A site made of exposed backbone, aromatic rings, prolines and scattered charges poses a mixed chemical problem. A binder must cover the greasy parts while making up for the water it strips from the polar ones. Here the site belongs to a methylated-DNA--[protein]-cysteine S-methyltransferase from Gammaproteobacteria, a DNA repair enzyme.

The target sequence is: MKATPLPDAIEYAAVHASPVGWLGIRLDGHDRLRGLELLEQPPRRQPVASAAAPVLAALEAYFAAPASALNLPELAPLTTAFQQRLRQALLAIPAGTVLTYAELAARLGSAPRAVGQACRRNPIPVLVPCHRVVARTGIGGYAGATSGPRLAMKQWLLAHEGYPGA

The starting design, a 74-residue minibinder, is: DEEAWDQLENFPKAFSEAIKLIKDPELLKRYRKLHSEFSALLQRVIAKGEFSEEDKKELKEVMEELEEIVKEAQ

The two are predicted to dock like this:
């Protein structure tokens, strides 16, 4: 999690307020969505870059109606073929449903530990739904955490989507 | 005003706690609409870096409606 932006640098293209916290929007040099970062505190001034509008719209739509098809913004490319395949597999999991790490690993021809590590490194939580991947015996961790605000975020997102096993 | 900023900083936690209480689908729709209104308010405030008097009034109304939703959920 990054520190609050310094006065002479605007680190985020926008900040979205959500029930799960403050989401800092990062774009790449081609205005593609590079990351969503959970901030501990919002910056007290964060102008909205016009290029962030599609991301803000997607987040608003998700939090308003999670089961609807989202019009995702263009996503910044990932560096490896495995990362890209994982992203596509995550995007294919419908809201309100989950896969276990083992199930996702089988789809990717990989191992549950490797999939779990890759999920923890997902730069675009919420819109790339790594929260829909769970442990066989519970919801598991989220973004490298098994307790605290990040796990609460996963729990909230699953409840919001109507998943009964939260 | 520092009070308004404190309320804004704690607001995601308030929404996160409230949803745990909501079982009624119609109440959940009100909750989601209220969150959308809060998100719009936040975007305006953070974009300009200050609270107008109208923004402070709107924030108070959001907080009051959330409290009402929580009461109805209990």
């Amino acid at each position: 999690m990054k520190a609050t932006p310094l006065p002479d640098a605007i680190e985020y293209a926008a900040v979205h307020a959500s029930p799960v916290g403050w989401l800092g929007i990062r774009l790449d040099g081609h205005d593609r969505l590079r990351g969503l970062e959970l901030l501990e505190q919002p910056p007290r001034r964060q102008p909205v870059a016009s290029a962030a509008a599609p991301v803000l719209a997607a987040l608003e739509a998700y939090f308003a109606a999670p089961a609807s098809a989202l019009n995702l913004p263009e996503l910044a490319p990932l560096t490896t073929a495995f990362q890209q395949r994982l992203r596509q597999a995550l995007l294919a999991i419908p809201a309100g449903t989950v896969l276990t790490y083992a199930e996702l690993a089988a789809r990717l021809g990989s191992a549950p530990r490797a999939v779990g590590q890759a999920c923890r490194r997902n730069p675009i939580p919420v819109l790339v739904p790594c929260h829909r991947v769970v442990a066989r015996t519970g919801i598991g961790g989220y973004a490298g955490a098994t307790s605290g605000p990040r796990l609460a975020m996963k729990q909230w997102l699953l409840a919001h989507e109507g998943y009964p096993g939260a | 005003d520092e009070e308004a900023w404190d309320q804004l900083e704690n607001f995601p936690k308030a929404f996160s706690e409230a949803i745990k209480l909501i079982k009624d689908p119609e109440l959940l729709k009100r909750y989601r609409k209220l969150h959308s209104e809060f998100s719009a308010l936040l975007q305006r405030v953070i974009a300009k870096g200050e609270f107008s008097e109208e923004d402070k009034k709107e924030l108070k109304e959001v907080m009051e409606e959330l409290e009402e939703i929580v009461k109805e959920a209990q």

All structures and outcomes here are computed predictions, untested by experiment.

At the start, the binder's first helix runs from target Arg44 past Trp22 and Pro19 to Trp156. Its second helix returns from target His160, along the strand containing Ala17, to the loop at Gln46. Each variant is compared with the working design, the best one so far, and every change is to the binder.

Q: If p.Ala47Arg were adopted, would it be worth keeping for binding purposes?

A: Not especially; predicted binding barely changes. Ala47, on the second helix, only grazes the target loop from Arg45 to Val48. Arginine rests against target Val48 and forms a hydrogen bond involving backbone with Arg45. The cost of ordering a long, flexible side chain may offset these contacts. Ala47 stays.

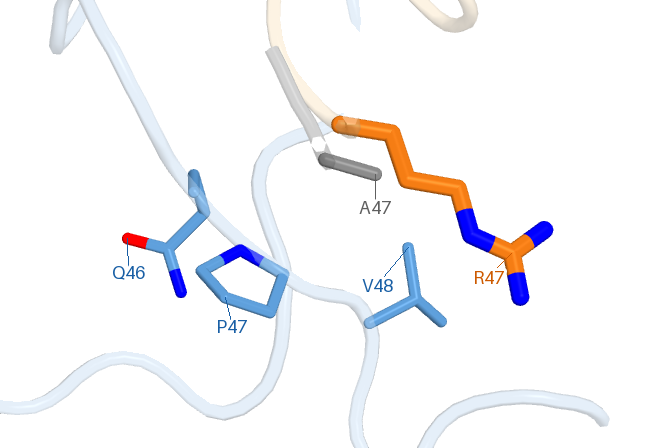
The p.Ala47Arg change, with the old side chain in gray, the new one in orange, and target Gln46, Pro47 and Val48 in blue. These views use one predicted model apiece and draw its polar contacts as dashes; a bond that most other predictions lack is treated as absent in the text.

Q: Relative to the working design, would p.Gln43Arg be expected to raise or lower binding?

A: Raise it, most likely. Gln43, on the second helix, hydrogen-bonds to the backbone of target Val15. Arginine instead hydrogen-bonds to target His16, lies against Leu56 and forms a salt bridge with Glu60, putting both its hydrocarbon stem and its charged tip to use. This apparently outweighs the contacts that binder Phe15, Tyr31 and Arg32 lose. Arg43 joins the working design.

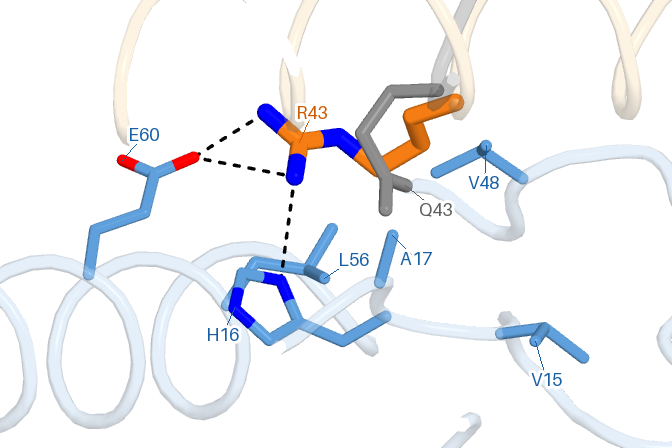
The p.Gln43Arg change among target Val15, His16, Leu56 and Glu60.

Q: Would p.Arg43Ala likely compromise the binder's hold on the target?

A: Yes, and the predicted loss is large. The binder can no longer be placed with confidence, so its new contacts are unknown. A methyl group cannot replace arginine's bonds to target His16 and Glu60, which suggests that this position needs reach and a polar tip.

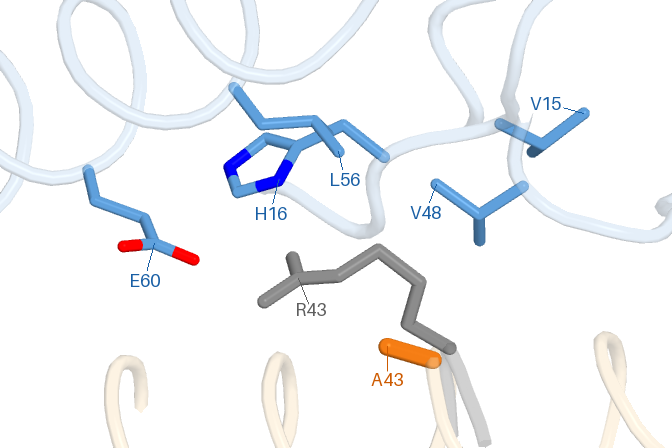
The p.Arg43Ala change near target His16, Leu56 and Glu60.

Q: Is p.Ser39Ile an upgrade?

A: No, it is predicted to be a severe downgrade. Ser39, midway along the second helix, hydrogen-bonds to the backbone of target Ala17. Isoleucine has no hydroxyl, and its branched bulk may crowd the strand, although there is no reliable model of the complex to check this against.

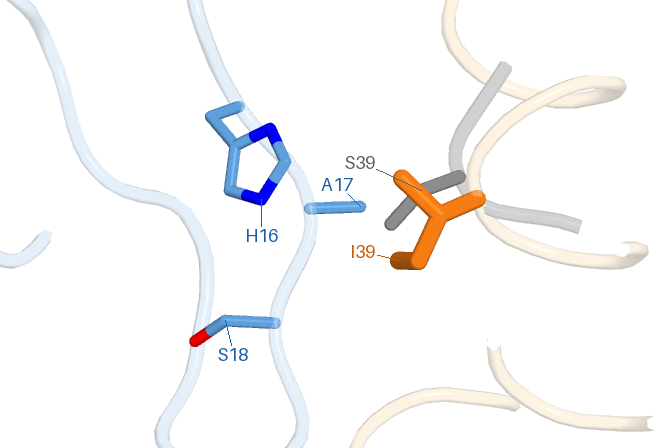
The p.Ser39Ile change beside target His16, Ala17 and Ser18.

Q: If p.Trp5Glu and p.Ser39His were adopted together, would they be worth keeping?

A: No, predicted binding declines sharply, and the binder's placement becomes uncertain. One change removes the first-helix ring that rests on target Arg44, while the other puts a ring where serine fits against target Ala17. Either could do harm, and this variant cannot separate them.

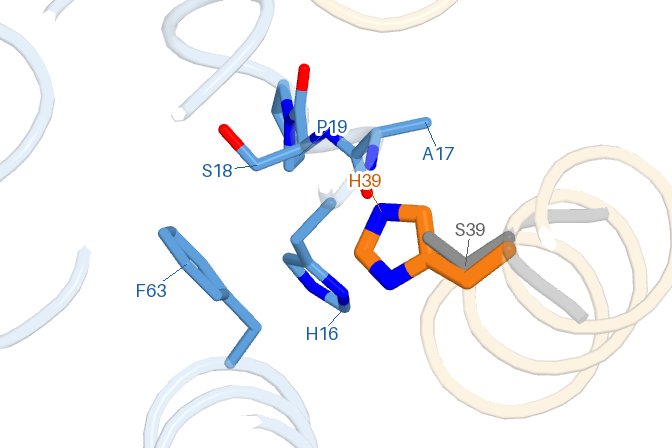
The p.Ser39His change, laid onto the earlier design's pose, with target Ala17, Ser18, Pro19 and Phe63.

Q: Would p.Arg43Pro with p.Ala47Glu be expected to raise or lower binding?

A: Lower it, most likely. No dependable bound arrangement emerges. Proline cannot reproduce arginine's bonds to target His16 and Glu60, and it tends to disrupt a helix because its backbone nitrogen carries no hydrogen. What glutamate contributes at the lightly engaged position 47 is unknown. The working design still differs from the start only by Arg43.

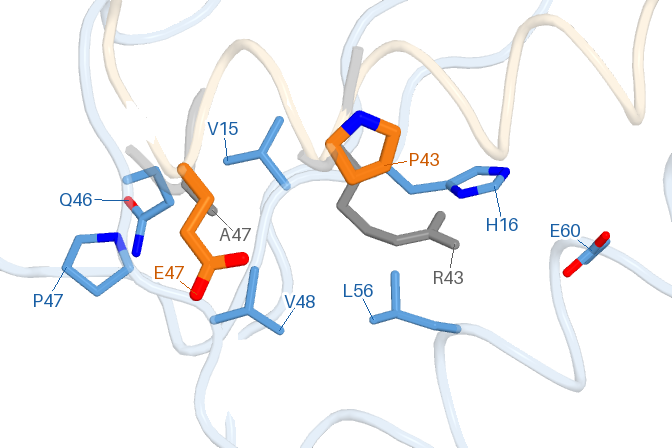
The p.Arg43Pro and p.Ala47Glu changes with target His16, Gln46, Val48 and Glu60.

Q: Would p.Ser16Phe with p.Ala40Arg likely compromise the binder's hold?

A: Unlikely; the hold is predicted to tighten greatly. Ser16, on the first helix, scarcely reaches target Pro19 and Trp156. Phenylalanine nestles among target Pro19, Val20, Ala152 and Trp156, with a backbone hydrogen bond to that tryptophan. Binder Phe15, Ile19 and Arg32 also gain contacts.

On the second helix, Ala40 has no steady partner, and Arg40 merely brushes target Glu60. Burying the phenyl ring in a hydrophobic patch is therefore the likelier cause, but neither change is tested alone. Both are carried forward.

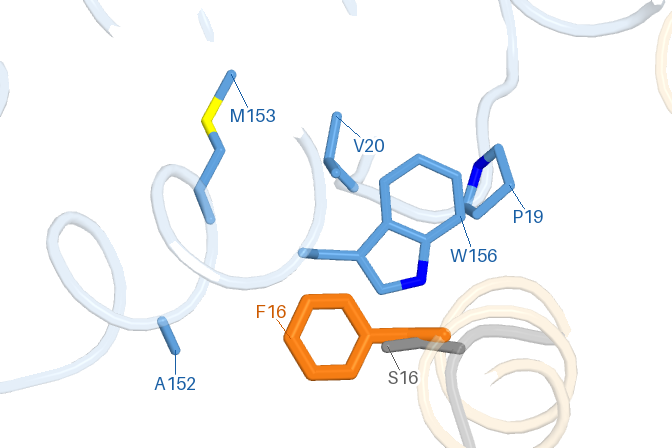
The p.Ser16Phe change among target Pro19, Val20, Ala152 and Trp156.

Q: Is p.Glu50Tyr an upgrade?

A: No, the prediction is more of a sidegrade. Neither residue at this loop position engages the target consistently. Binder Lys48 picks up a backbone hydrogen bond with target Arg45, without evident benefit, and Glu50 stays.

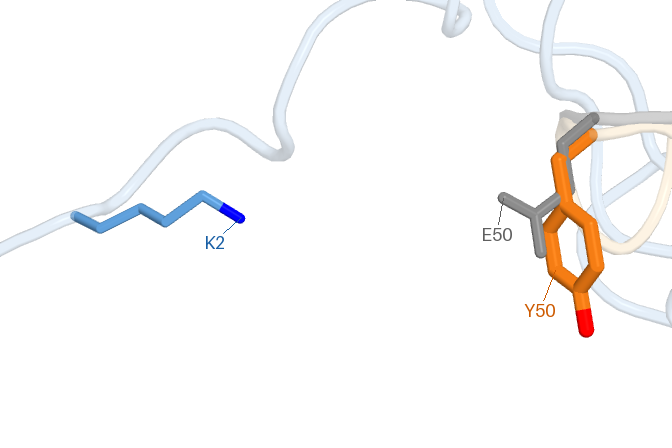
The p.Glu50Tyr change, shown with target Lys2.

Q: If p.Trp5Glu were adopted by itself, would it be worth keeping?

A: No, modelled binding falls steeply. Trp5 lies against target Arg44, whereas glutamate finds no lasting contact despite its complementary charge. Binder Glu2 and Glu9 also lose their salt bridges to that arginine, and Glu9 leaves target Pro42. New contacts from binder His35 and Ala47 do not compensate. Aromatic rings pair well with arginine's flat cation, so Trp5 may hold Arg44 where the acids can reach it.

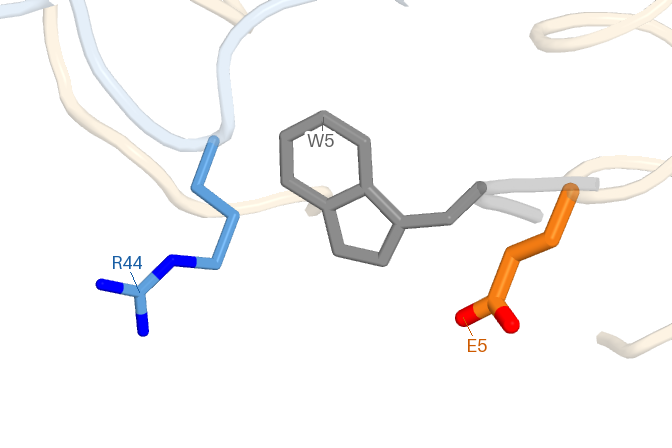
The p.Trp5Glu change beside target Arg44.

Q: Relative to the working design, would p.Ile19Phe be expected to raise or lower binding?

A: Raise it, most likely, and by a wide margin. Ile19, on the first helix, touches target Trp156 and His160. Phenylalanine keeps both and adds target Ala159, while binder Pro12 gains contact with target Gly21. A broad ring probably covers this face of the target helix more fully. Phe19 enters the working design.

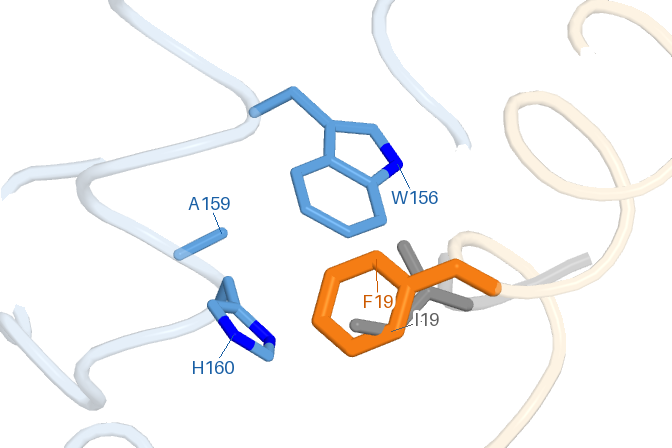
The p.Ile19Phe change against target Trp156, Ala159 and His160.

Q: Would p.Leu8Tyr with p.Phe19Trp likely compromise the binder's hold?

A: Yes, the hold is expected to weaken greatly. On the first helix, Tyr8 keeps leucine's contacts with target Trp22 and Pro42 and adds hydrogen bonds to Trp22 and the Pro43 backbone. Binder Phe11 and Ile46 gain contacts too. However, Trp19 loses target His160, and binder Phe16 loses target Pro19, Val20 and its hydrogen bond to Trp156. The larger rings may shift the helix out of its seat, though neither can be blamed alone.

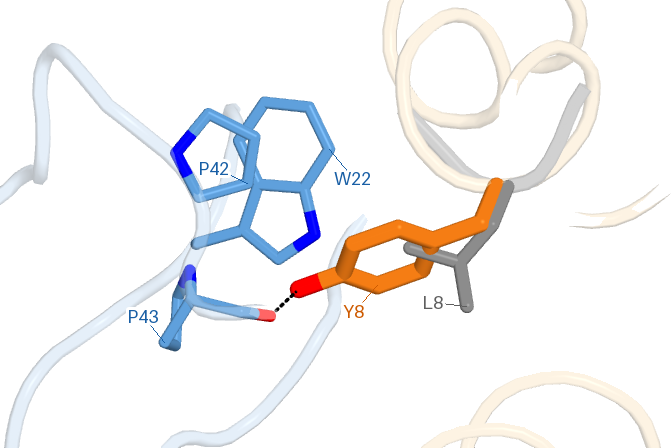
The p.Leu8Tyr change near target Trp22, Pro42 and Pro43.

Q: Is p.Leu42Ile an upgrade?

A: No, it is computed to be a sidegrade. At this second-helix position both isomers meet target Ala17 and Trp22. Binder Pro12 slips from target Gly21, but moving the side chain's branch point seems to matter little. Leucine is retained.

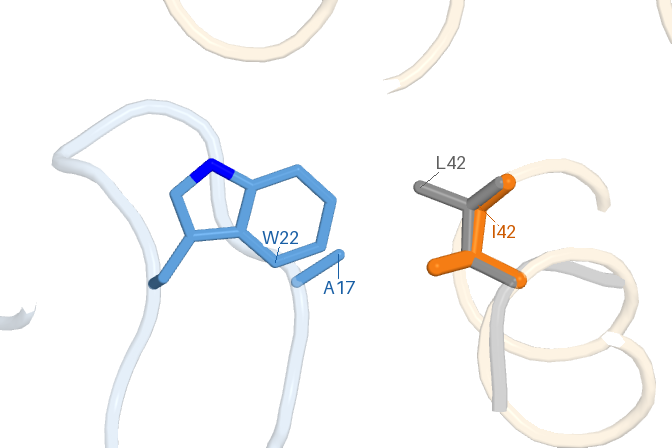
The p.Leu42Ile change beside target Ala17 and Trp22.

Q: If p.Glu9Asp were adopted, would it be worth keeping?

A: Not especially; expected binding hardly moves. Glu9, on the first helix, leans on target Pro42 and forms a salt bridge with Arg44. The shorter aspartate only skims target Trp22, Gln41 and Pro42. The bridge may be worth little, as is common where water competes for the charges.

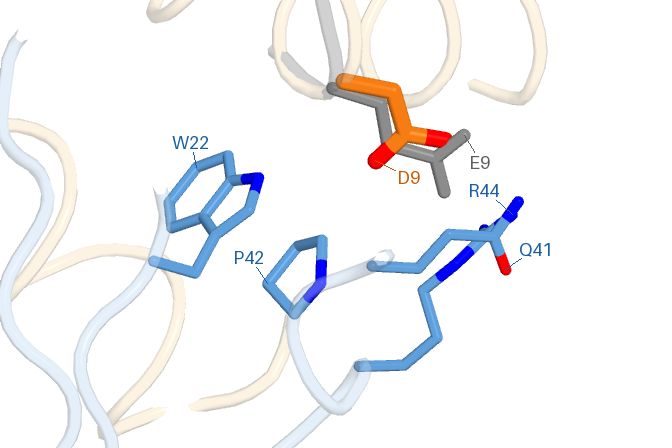
The p.Glu9Asp change with target Trp22, Gln41, Pro42 and Arg44.

Q: Would p.Glu9Ala be expected to raise or lower binding?

A: Neither; it would likely leave binding unchanged. Alanine keeps the contact with target Pro42 but has no charge to offer Arg44, which again suggests that this salt bridge is dispensable. With nothing gained, Glu9 remains.

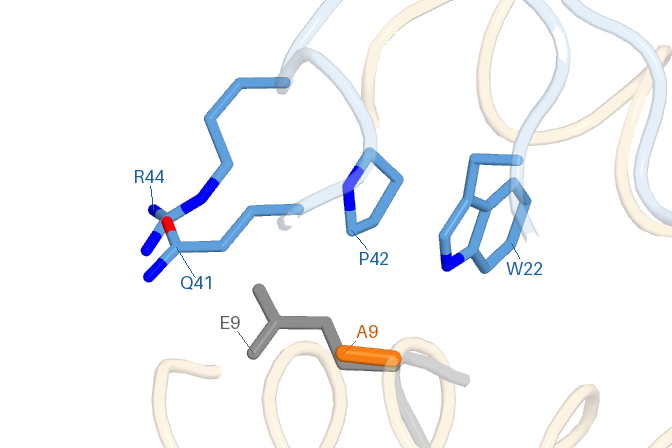
The p.Glu9Ala change with target Trp22, Gln41, Pro42 and Arg44.

Q: Would p.Gly49Asp likely compromise the binder's hold?

A: Yes, a weaker hold is predicted. Gly49, in the loop after the second helix, has only glancing contact with target Arg44 and Arg45. Aspartate forms salt bridges with both, while binder Ile46 rearranges against the same target loop. These contacts do not explain the decline. Possibly the binder's loop needs a backbone shape that glycine adopts more easily.

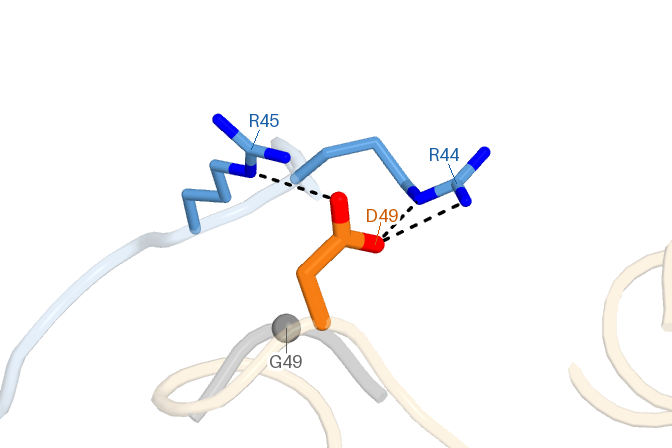
The p.Gly49Asp change beside target Arg44 and Arg45.

Q: Is p.Leu42Met an upgrade?

A: No, it is another predicted sidegrade. Flexible methionine meets target Ala17 and Trp22 as leucine does, and binder Glu9 loses touch with target Pro42 at no apparent cost. The working design is unchanged.

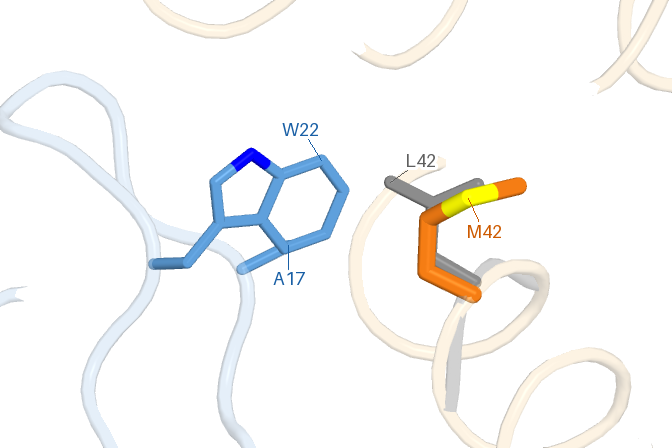
The p.Leu42Met change beside target Ala17 and Trp22.

Q: If p.Phe11Leu and p.Leu42Ala were adopted together, would they be worth keeping?

A: Yes, predicted binding improves. Position 11, on the first helix, has no steady target contact before or after. Ala42 keeps target Trp22 but gives up Ala17. Binder Glu9 gains a backbone hydrogen bond with target Trp22, and binder Ile46 reaches target Pro42. Meanwhile, binder Ser39 trades its hydrogen bond to target Ala17 for simple packing, and binder Pro12 leaves target Gly21.

Smaller side chains may let the helices settle more comfortably, but the credit belongs to the pair. Both changes are carried forward.

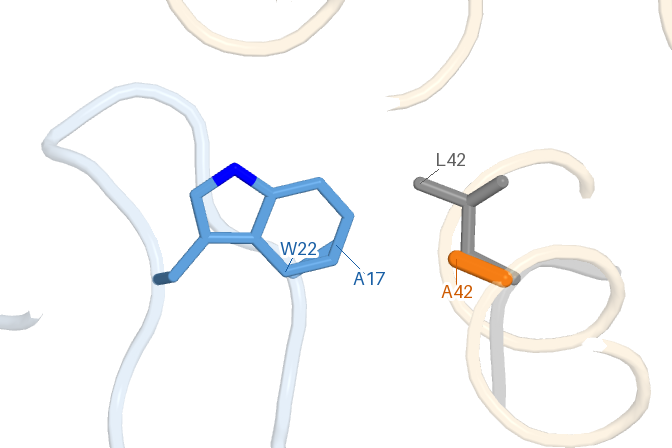
The p.Leu42Ala change beside target Ala17 and Trp22.

Q: Relative to the working design, would p.Leu8Tyr with p.Pro12Met be expected to raise or lower binding?

A: Lower it, most likely. Both first-helix positions keep their contact with target Trp22, and Met12 extends to target Ala17 and Gly21. Binder Ser39 regains its hydrogen bond, but binder Glu9 loses its bonds to target Trp22 and Arg44, and binder Phe15 leaves target Pro19. Extra bulk may displace the helix. Both variants containing Tyr8 fare worse, although neither isolates it.

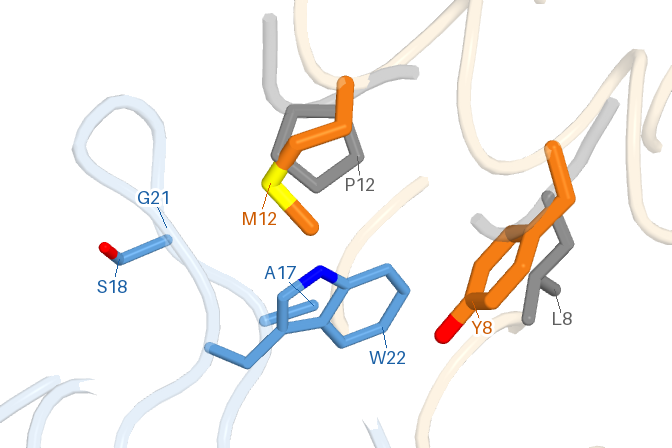
The p.Leu8Tyr and p.Pro12Met changes with target Ala17, Ser18, Gly21 and Trp22.

Q: Would p.Tyr31Phe likely compromise the binder's hold?

A: Unlikely; the modelled hold stays about the same. Tyr31, on the second helix, sits at the fringe of target Pro19 and Trp156. Without its hydroxyl, the ring settles against Trp156, apparently adding too little to matter. Tyr31 stays.

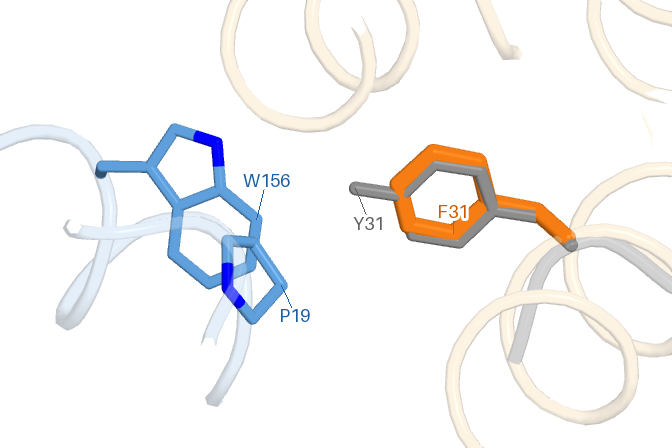
The p.Tyr31Phe change near target Pro19 and Trp156.

The best design overall carries p.Phe11Leu, p.Ser16Phe, p.Ile19Phe, p.Ala40Arg, p.Leu42Ala and p.Gln43Arg. It is predicted to bind far better than the start, with a confidently modelled interface.

Its sequence is: DEEAWDQLENLPKAFFEAFKLIKDPELLKRYRKLHSEFSRLARRVIAKGEFSEEDKKELKEVMEELEEIVKEAQ

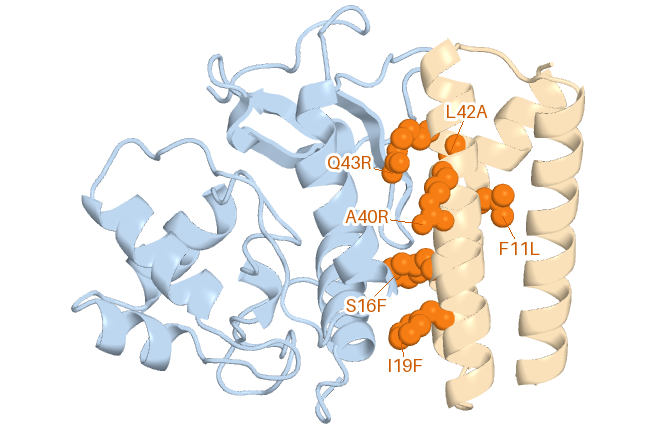
The whole final complex, with the target in pale blue, the binder in pale orange, and side chains that differ from the start as orange spheres.

The predictions favor a binder with aromatic anchors toward both ends of its first helix. Trp5 rests on target Arg44, Phe16 fills the patch between target Pro19 and Trp156, and Phe19 covers target Trp156, Ala159 and His160. On the second helix, they favor a long, positive arginine at position 43, reaching target His16 and Glu60.

Between these anchors, around target Ala17 and Trp22, the predictions favor modest side chains: binder Leu8, Pro12 and a small serine at 39. Position 42 accepts several aliphatic residues, with alanine favored when paired with Leu11. Binder positions 9, 31, 47 and 50 are indifferent to the single changes tried.

The predictions argue against replacing Trp5 or Gly49 with an acid, even beside the target's arginines, and against cutting back Arg43 or enlarging Ser39. They also disfavor Tyr8 combined with either Trp19 or Met12. On this target, added contacts appear to help only when the binder's existing anchors stay seated.